The target was an ArsR family transcriptional regulator from Bacillales. Its binding site spanned a set of strands with exposed tyrosines, together with neighboring loops and helices rich in acidic side chains.

Target sequence: MDNDIKQAIGIFKALGEENRMKITKILVTENNLCCTEISRELESIAGSTLSHHLKILTECGILSTYKDGTYKYYQVDHELLKRFAPFVLE

The starting binder was a nanobody of 118 residues: EVQLVESGGGLVQPGGSLRLSCTASGMVINNVDMGWYRQAPGNQRELAATISSLGSIKYADSVKGRFTISRDKNTVYLQMNSLKPEDTAVYYCHLNVVLKYRPNREYWGQGTQVTVSS

The predicted pose of the binder on its target:
């Protein structure tokens, strides 16, 4: 299987859910948010459900993380979105 | 952890050129402010050049027209032309992360020496 096609399938599966699309769009605009801050930007979502969605988005490569002190921050990979799902960037 | 790795310093004659680079690891530097500061012995650290998250560029007056800052992916560059002895300093890579709910987070490189001497 072509690695690009396999990667695209994972990305489409990840973005094919309403909350994960919302999370991705928030991070396109607000970048460098931790989990609690992402929760603050959403209208309503349970924290355990948010952690699940963040894991899925991170595993497929849409999000990357970095740690500063006790906080884990999330960033979108703009180049990945430009390549596979440019409509998310608007 | 976020790290900044600088390179490209050294000894050069007046009128010469050097290109500094700084590669960030541990985060993606899209949408962050980056720049170069310099510190000569006995002086305070001063701005040389910055490039904002939106691509806006600012230079110190003393380097305008001679230095060019640019960015490619996780690397920021400072092209230094027409170097003068007054440009002798330690050059520090700087990264400023603007945070919505917390004070901005700054990261600094360890510095690279630039010496302009005959």
């Amino acid at each position: 299987m072509d690695n690009d096609i396999k990667q695209a399938i994972g990305i489409f599966k990840a973005l094919g859910e309403e909350n994960r699309m919302k999370i991705t769009k928030i991070l396109v605009t607000e970048n460098n948010l931790c989990c609690t801050e992402i929760s603050r930007e959403l209208e309503s979502i349970a924290g355990s459900t948010l952690s699940h969605h963040l894991k899925i988005l991170t595993e497929c490569g849409i999000l990357s993380t970095y740690k500063d002190g006790t906080y884990k921050y999330y960033q979108v990979d703009h180049e990945l979105l430009k390549r596979f799902a440019p409509f998310v960037l608007e | 952890e976020v790290q900044l790795v600088e390179s490209g310093g050294g000894l050069v004659q007046p009128g010469g050129s050097l290109r500094l680079s700084c590669t960030a690891s541990g985060m993606v530097i899209n949408n962050v402010d980056m720049g170069w500061y310099r510190q000569a012995p006995g002086n305070q650290r001063e701005l040389a050049a910055t490039i904002s998250s939106l691509g806006s560029i600012k230079y110190a007056d003393s380097v305008k027209g001679r230095f060019t800052i640019s960015r490619d992916k996780n690397t920021v560059y400072l092209q230094m032309n027409s170097l003068k002895p007054e440009d002798t300093a330690v050059y520090y890579c700087h990264l400023n992360v603007v945070l919505k709910y917390r004070p901005n987070r700054e990261y600094w490189g360890q510095g690279t020496q630039v010496t302009v001497s005959s």

Residues are numbered sequentially along each chain, not by an antibody scheme. All structures and effects on binding described here came from computational prediction, not from experiment.

At the start, the binder's V2 and M27 rested on target Y66, and its V28 made a backbone hydrogen bond to target Q75. The CDR3 loop supplied salt bridges, from K100 to target E30 and E41, from R102 to E37, and from R105 to D68.

With the swaps L99V + R102F, the binder was predicted to bind less strongly. In CDR3, L99 had lain against target Y73, while R102 had paired with E37 and touched Y71. The candidate could not be placed reliably, so its contacts were unknown. Losing the charge pair was a plausible cost, but the swaps were not separated.

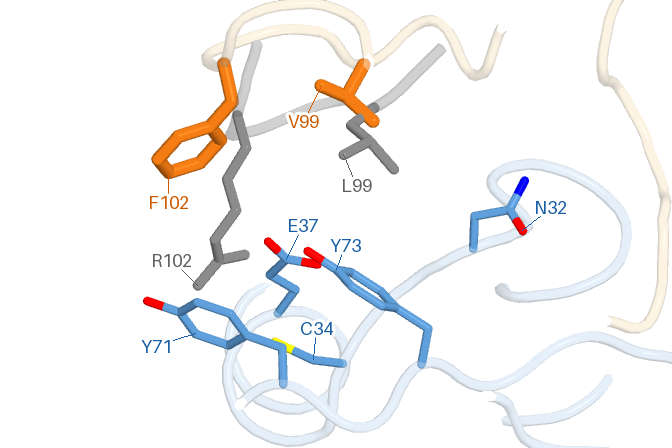
L99V + R102F overlaid on the earlier pose, with old side chains gray, new ones orange, and target residues including E37, Y71 and Y73 blue. Each close-up shows one of several predicted models, with close polar atoms joined by dashes; the text counts only contacts that most of the models share.

On the next prediction, N30L would make binding weaker. N30, in CDR1, had only grazed target N31 and H78, and the leucine candidate had no dependable pose. A purely hydrophobic side chain may have suited these polar surroundings poorly.

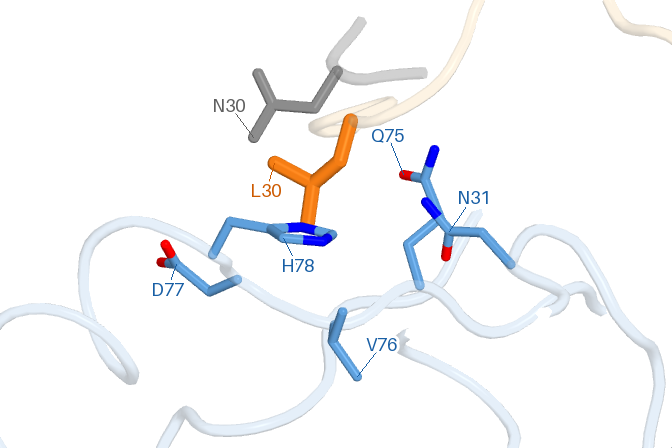
N30L overlaid on the earlier pose, near target N31, D77 and H78.

Between R102M and the running best, the predicted advantage went to the running best. Methionine kept much of arginine's length but could not form its salt bridge to target E37. The new pose was uncertain, yet this lone swap suggested that the charged tip mattered.

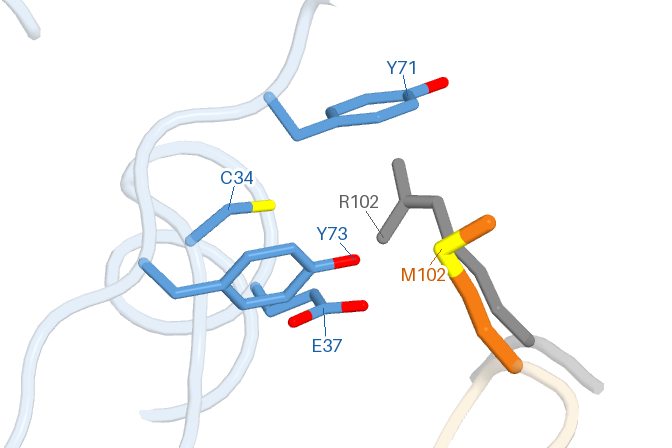
R102M beside target E37, Y71 and Y73.

G26S + N31Q + L99I left the nanobody a weaker binder in the model. In CDR1, G26 had brushed target T65 and Y66, and binder N31 had brushed target N31 and H78. L99 had rested on target Y73. With no trustworthy placement of the candidate, the loss could not be traced to any one swap.

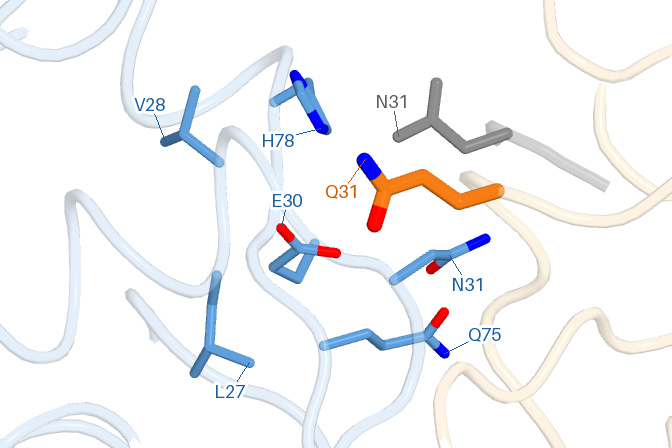
Binder swap N31Q near target N31, Q75 and H78.

Judged against the running best, Y101N + R102W + R105H diminished predicted binding. Y101 had lain along target E37 and R40 and hydrogen-bonded to E41, while the arginines had paired with E37 and D68. No reliable pose emerged. Stripping CDR3 of this tyrosine and much of its positive charge probably spoiled its match to the acidic surface.

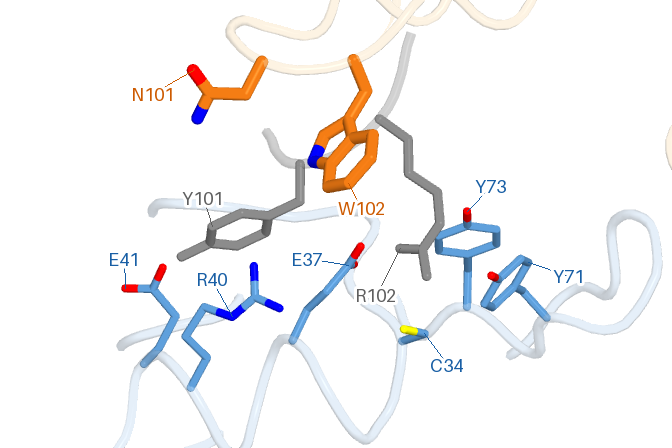
Y101N and R102W overlaid on the earlier pose, near target E37, R40, E41 and Y71.

Given V97N, the binder was expected to bind about as strongly as before. V97 in CDR3 had sat against target loop residue N32, but the asparagine candidate's placement was uncertain, so contacts could not explain the tie. The starting design remained the running best.

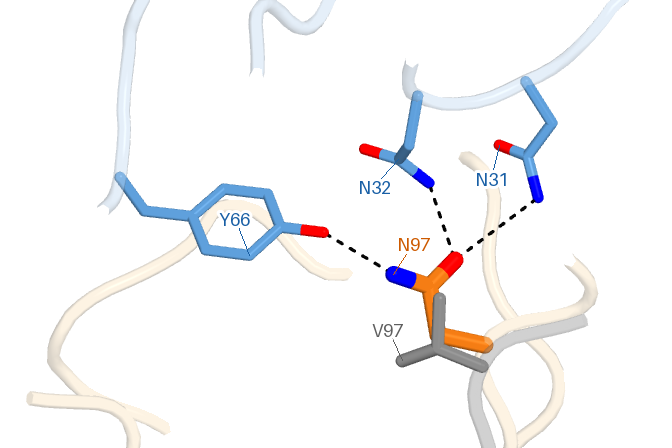
V97N near target N31, N32 and Y66.

By prediction, N30R + N96Y + L99R would make binding far stronger. Where N30 had hardly reached the target, R30 formed a salt bridge with D77 and leaned on E79. R99 kept leucine's contact with target Y73 while adding a hydrogen bond to Y66 and a salt bridge to D68. Position 96 in CDR3 made no stable contact before or after.

Elsewhere, binder V28 traded its bond to target Q75 for contact with S64, V98 gained a backbone hydrogen bond to target N32, and K100 lost its pairing with target E30. Arginine can pack with its stem and pair with an acid at its tip, which plausibly explained the gain, although no swap was tested alone. All three were carried forward.

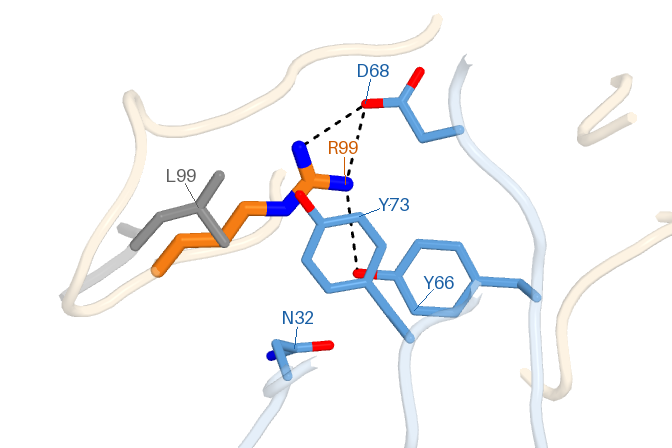
L99R among target N32, Y66, D68 and Y73.

G26L, set against the new running best, came out behind in computed binding. Leucine reached target Y66 and Q75, where glycine had offered little, but the pose shifted. Binder M27 came off target Y66, V28 left S64, and R30 lost its salt bridge to D77. The added bulk apparently displaced more useful contacts than it made.

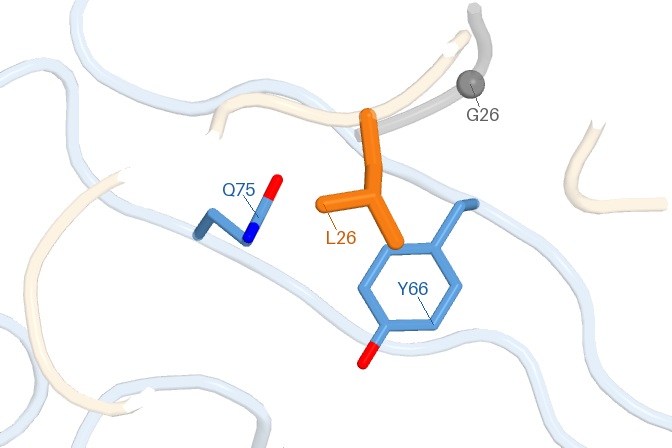
G26L near target Y66 and Q75, with the old binder overlaid on the new pose.

M34S left the nanobody a stronger predicted binder and was kept. Neither residue at this CDR1 position touched the target steadily. Nearby, however, R30 gained a salt bridge to target E79, and binder N31 exchanged its hydrogen bond to the H78 backbone for bonds to target N31 and S64. The effect seemed indirect, perhaps because the smaller residue let the loop settle differently.

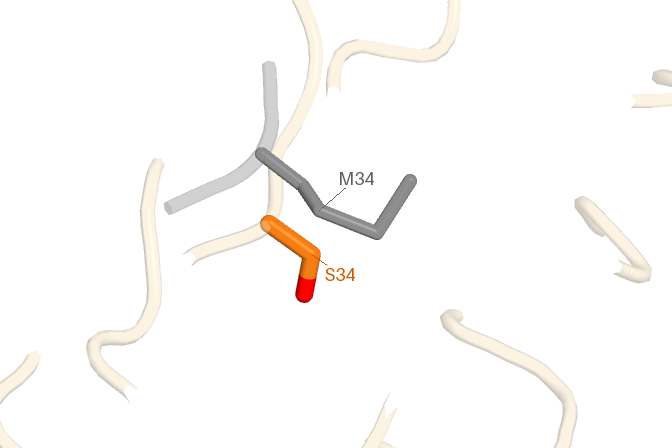
M34S, with no target residue close enough to be drawn.

Compared with the running best, R30S + Y96N reduced modelled binding. Serine, short and neutral, lost the salt bridges to target D77 and E79, and binder N31 lost its bonds to target N31 and S64. A new pairing of binder K73 with D77 evidently did not compensate. Since position 96 still made no steady contact, the missing arginine was the likelier cause.

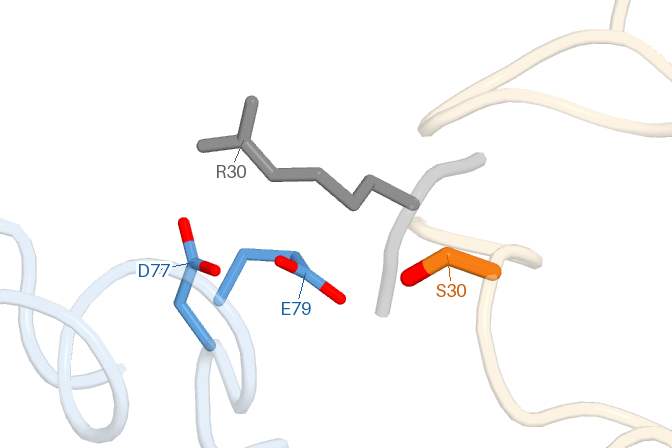
R30S beside target D77 and E79.

Edited by I29V + V32I + I57L, the binder was predicted to hold the target less strongly. Positions 29 in CDR1 and 57 in CDR2 had no lasting contact in either form, and I32 merely skimmed target N32 in addition to Q75. Yet R30 lost its salt bridge to target E79, and binder N31 its backbone bond to target N31. Even these conservative swaps may have nudged CDR1 out of place.

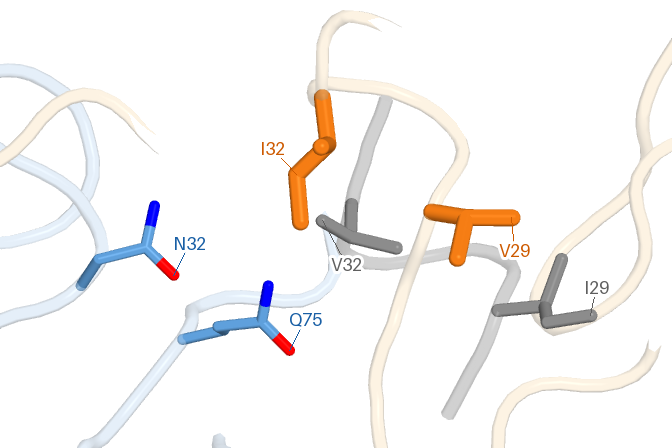
I29V and V32I, with target N32 and Q75.

According to the model, V32T + D33N would make binding stronger. Threonine is close to valine in shape but carries a hydroxyl, and it hydrogen-bonded to target Q75, which V32 had only grazed. Binder N31 also gained a backbone bond to Q75, while V2 left target Y66. Position 33 made no steady contact, although removing a negative charge near an acidic target could also have helped. Both swaps joined the running best.

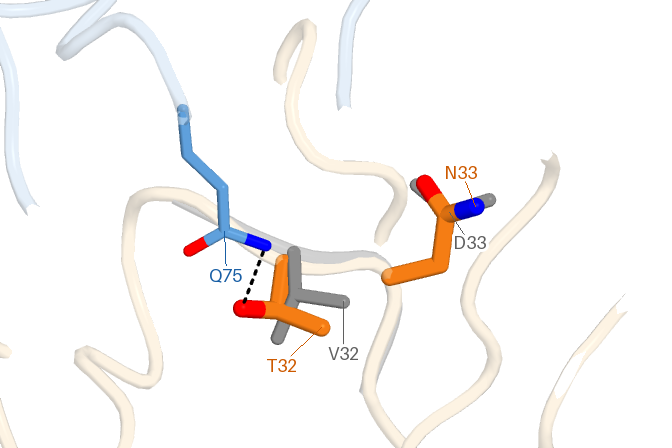
V32T + D33N, with target Q75.

In the comparison of R30Q + N31S + R102L with the running best, predicted binding heavily favored the running best. Q30 still touched target E79 but formed no salt bridge. S31 bonded only to the backbone of target V76, replacing asparagine's network with target N31, S64 and Q75. L102 stayed against target Y73 but gave up the salt bridge to E37 and hydrogen bonds to Y71 and Y73. Any of these losses could have contributed.

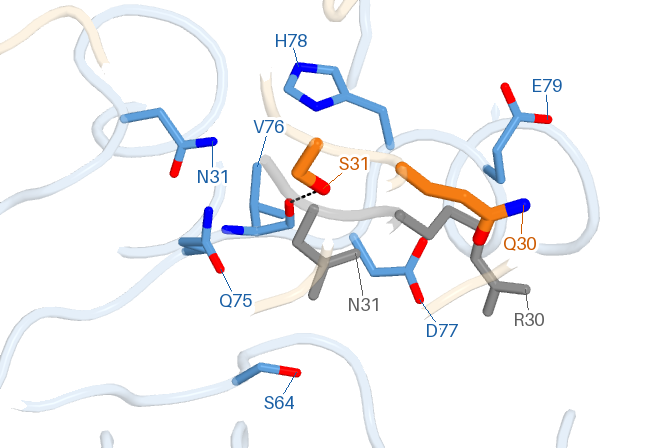
Binder swaps R30Q and N31S near target S64, Q75, V76, D77 and E79.

N31Q alone left the nanobody a far weaker binder by prediction. Glutamine kept the bonds to target S64 and Q75 and added one to D77, but the backbone bond to target N31 disappeared, as did binder V28's contact with S64. These modest changes did not readily explain so large a drop. The extra methylene may have strained a closely fitted loop.

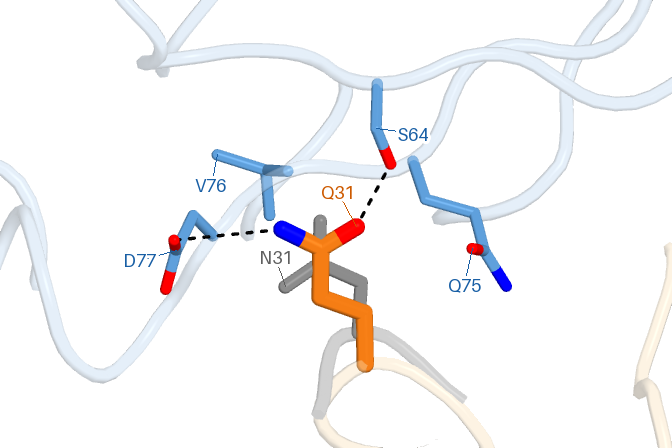
Binder swap N31Q among target S64, Q75, V76 and D77.

Judged against the running best, R30N + I57T greatly diminished computed binding. N30 scarcely reached target D77 and E79, with which arginine had paired, and neighboring binder N31 lost its bonds to target N31, S64 and Q75. Position 57 still had no steady contact, suggesting that R30 had both supplied charge and steadied its neighbor.

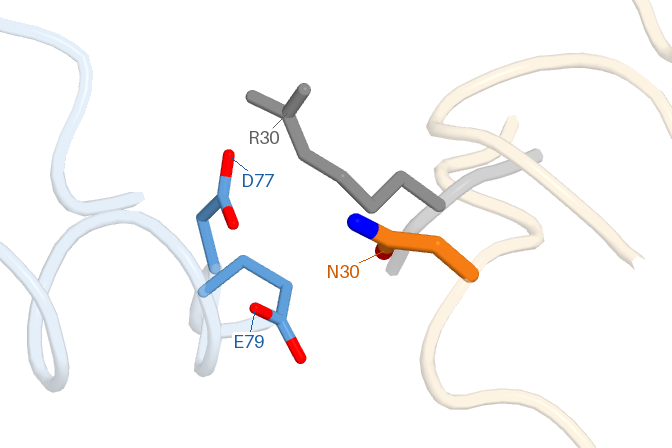
R30N beside target D77 and E79.

With R30N + T32V, the binder was expected to bind far less strongly. Restoring these starting residues removed the salt bridges to target D77 and E79 and threonine's hydrogen bond to Q75. The network around binder N31 again came apart, consistent with positions 30 to 32 working as a unit.

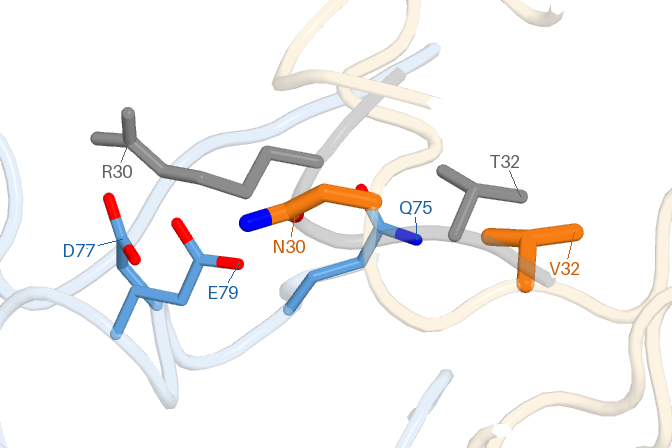
R30N + T32V near target Q75, D77 and E79.

The best design overall carried N30R + V32T + D33N + M34S + N96Y + L99R. It was predicted to bind far better than the start, and its interface was modelled with confidence.

Final sequence: EVQLVESGGGLVQPGGSLRLSCTASGMVIRNTNSGWYRQAPGNQRELAATISSLGSIKYADSVKGRFTISRDKNTVYLQMNSLKPEDTAVYYCHLYVVRKYRPNREYWGQGTQVTVSS

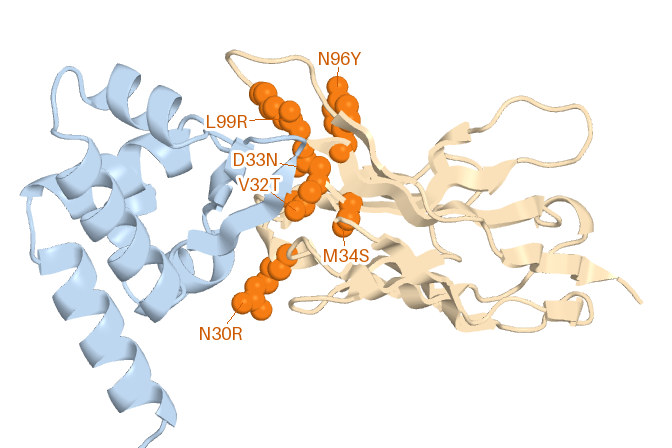
The final complex, with the target pale blue, the binder pale orange, and side chains that differ from the start shown as orange spheres.

Taken together, the predictions favored a binder that met this target's acids with long, positive side chains: R30 at target D77 and E79, R99 and R105 at D68, K100 at E41, and R102 at E37. Packing complemented these charges, with binder M27 and V97 on target Y66, R99 and R102 on Y73, and Y101 along L33, E37 and R40. In CDR1 the predictions preferred compact polar residues, namely asparagine at 31 facing target S64 and Q75, threonine at 32 bonded to Q75 (introduced together with N33), and serine at 34, away from direct contact.

The changes to avoid, on the same predictions, were neutral replacements for R30 or R102, a longer side chain at 31, and leucine's bulk at 26. New contacts were no guarantee of improvement, particularly when they came at the expense of the existing CDR1 network.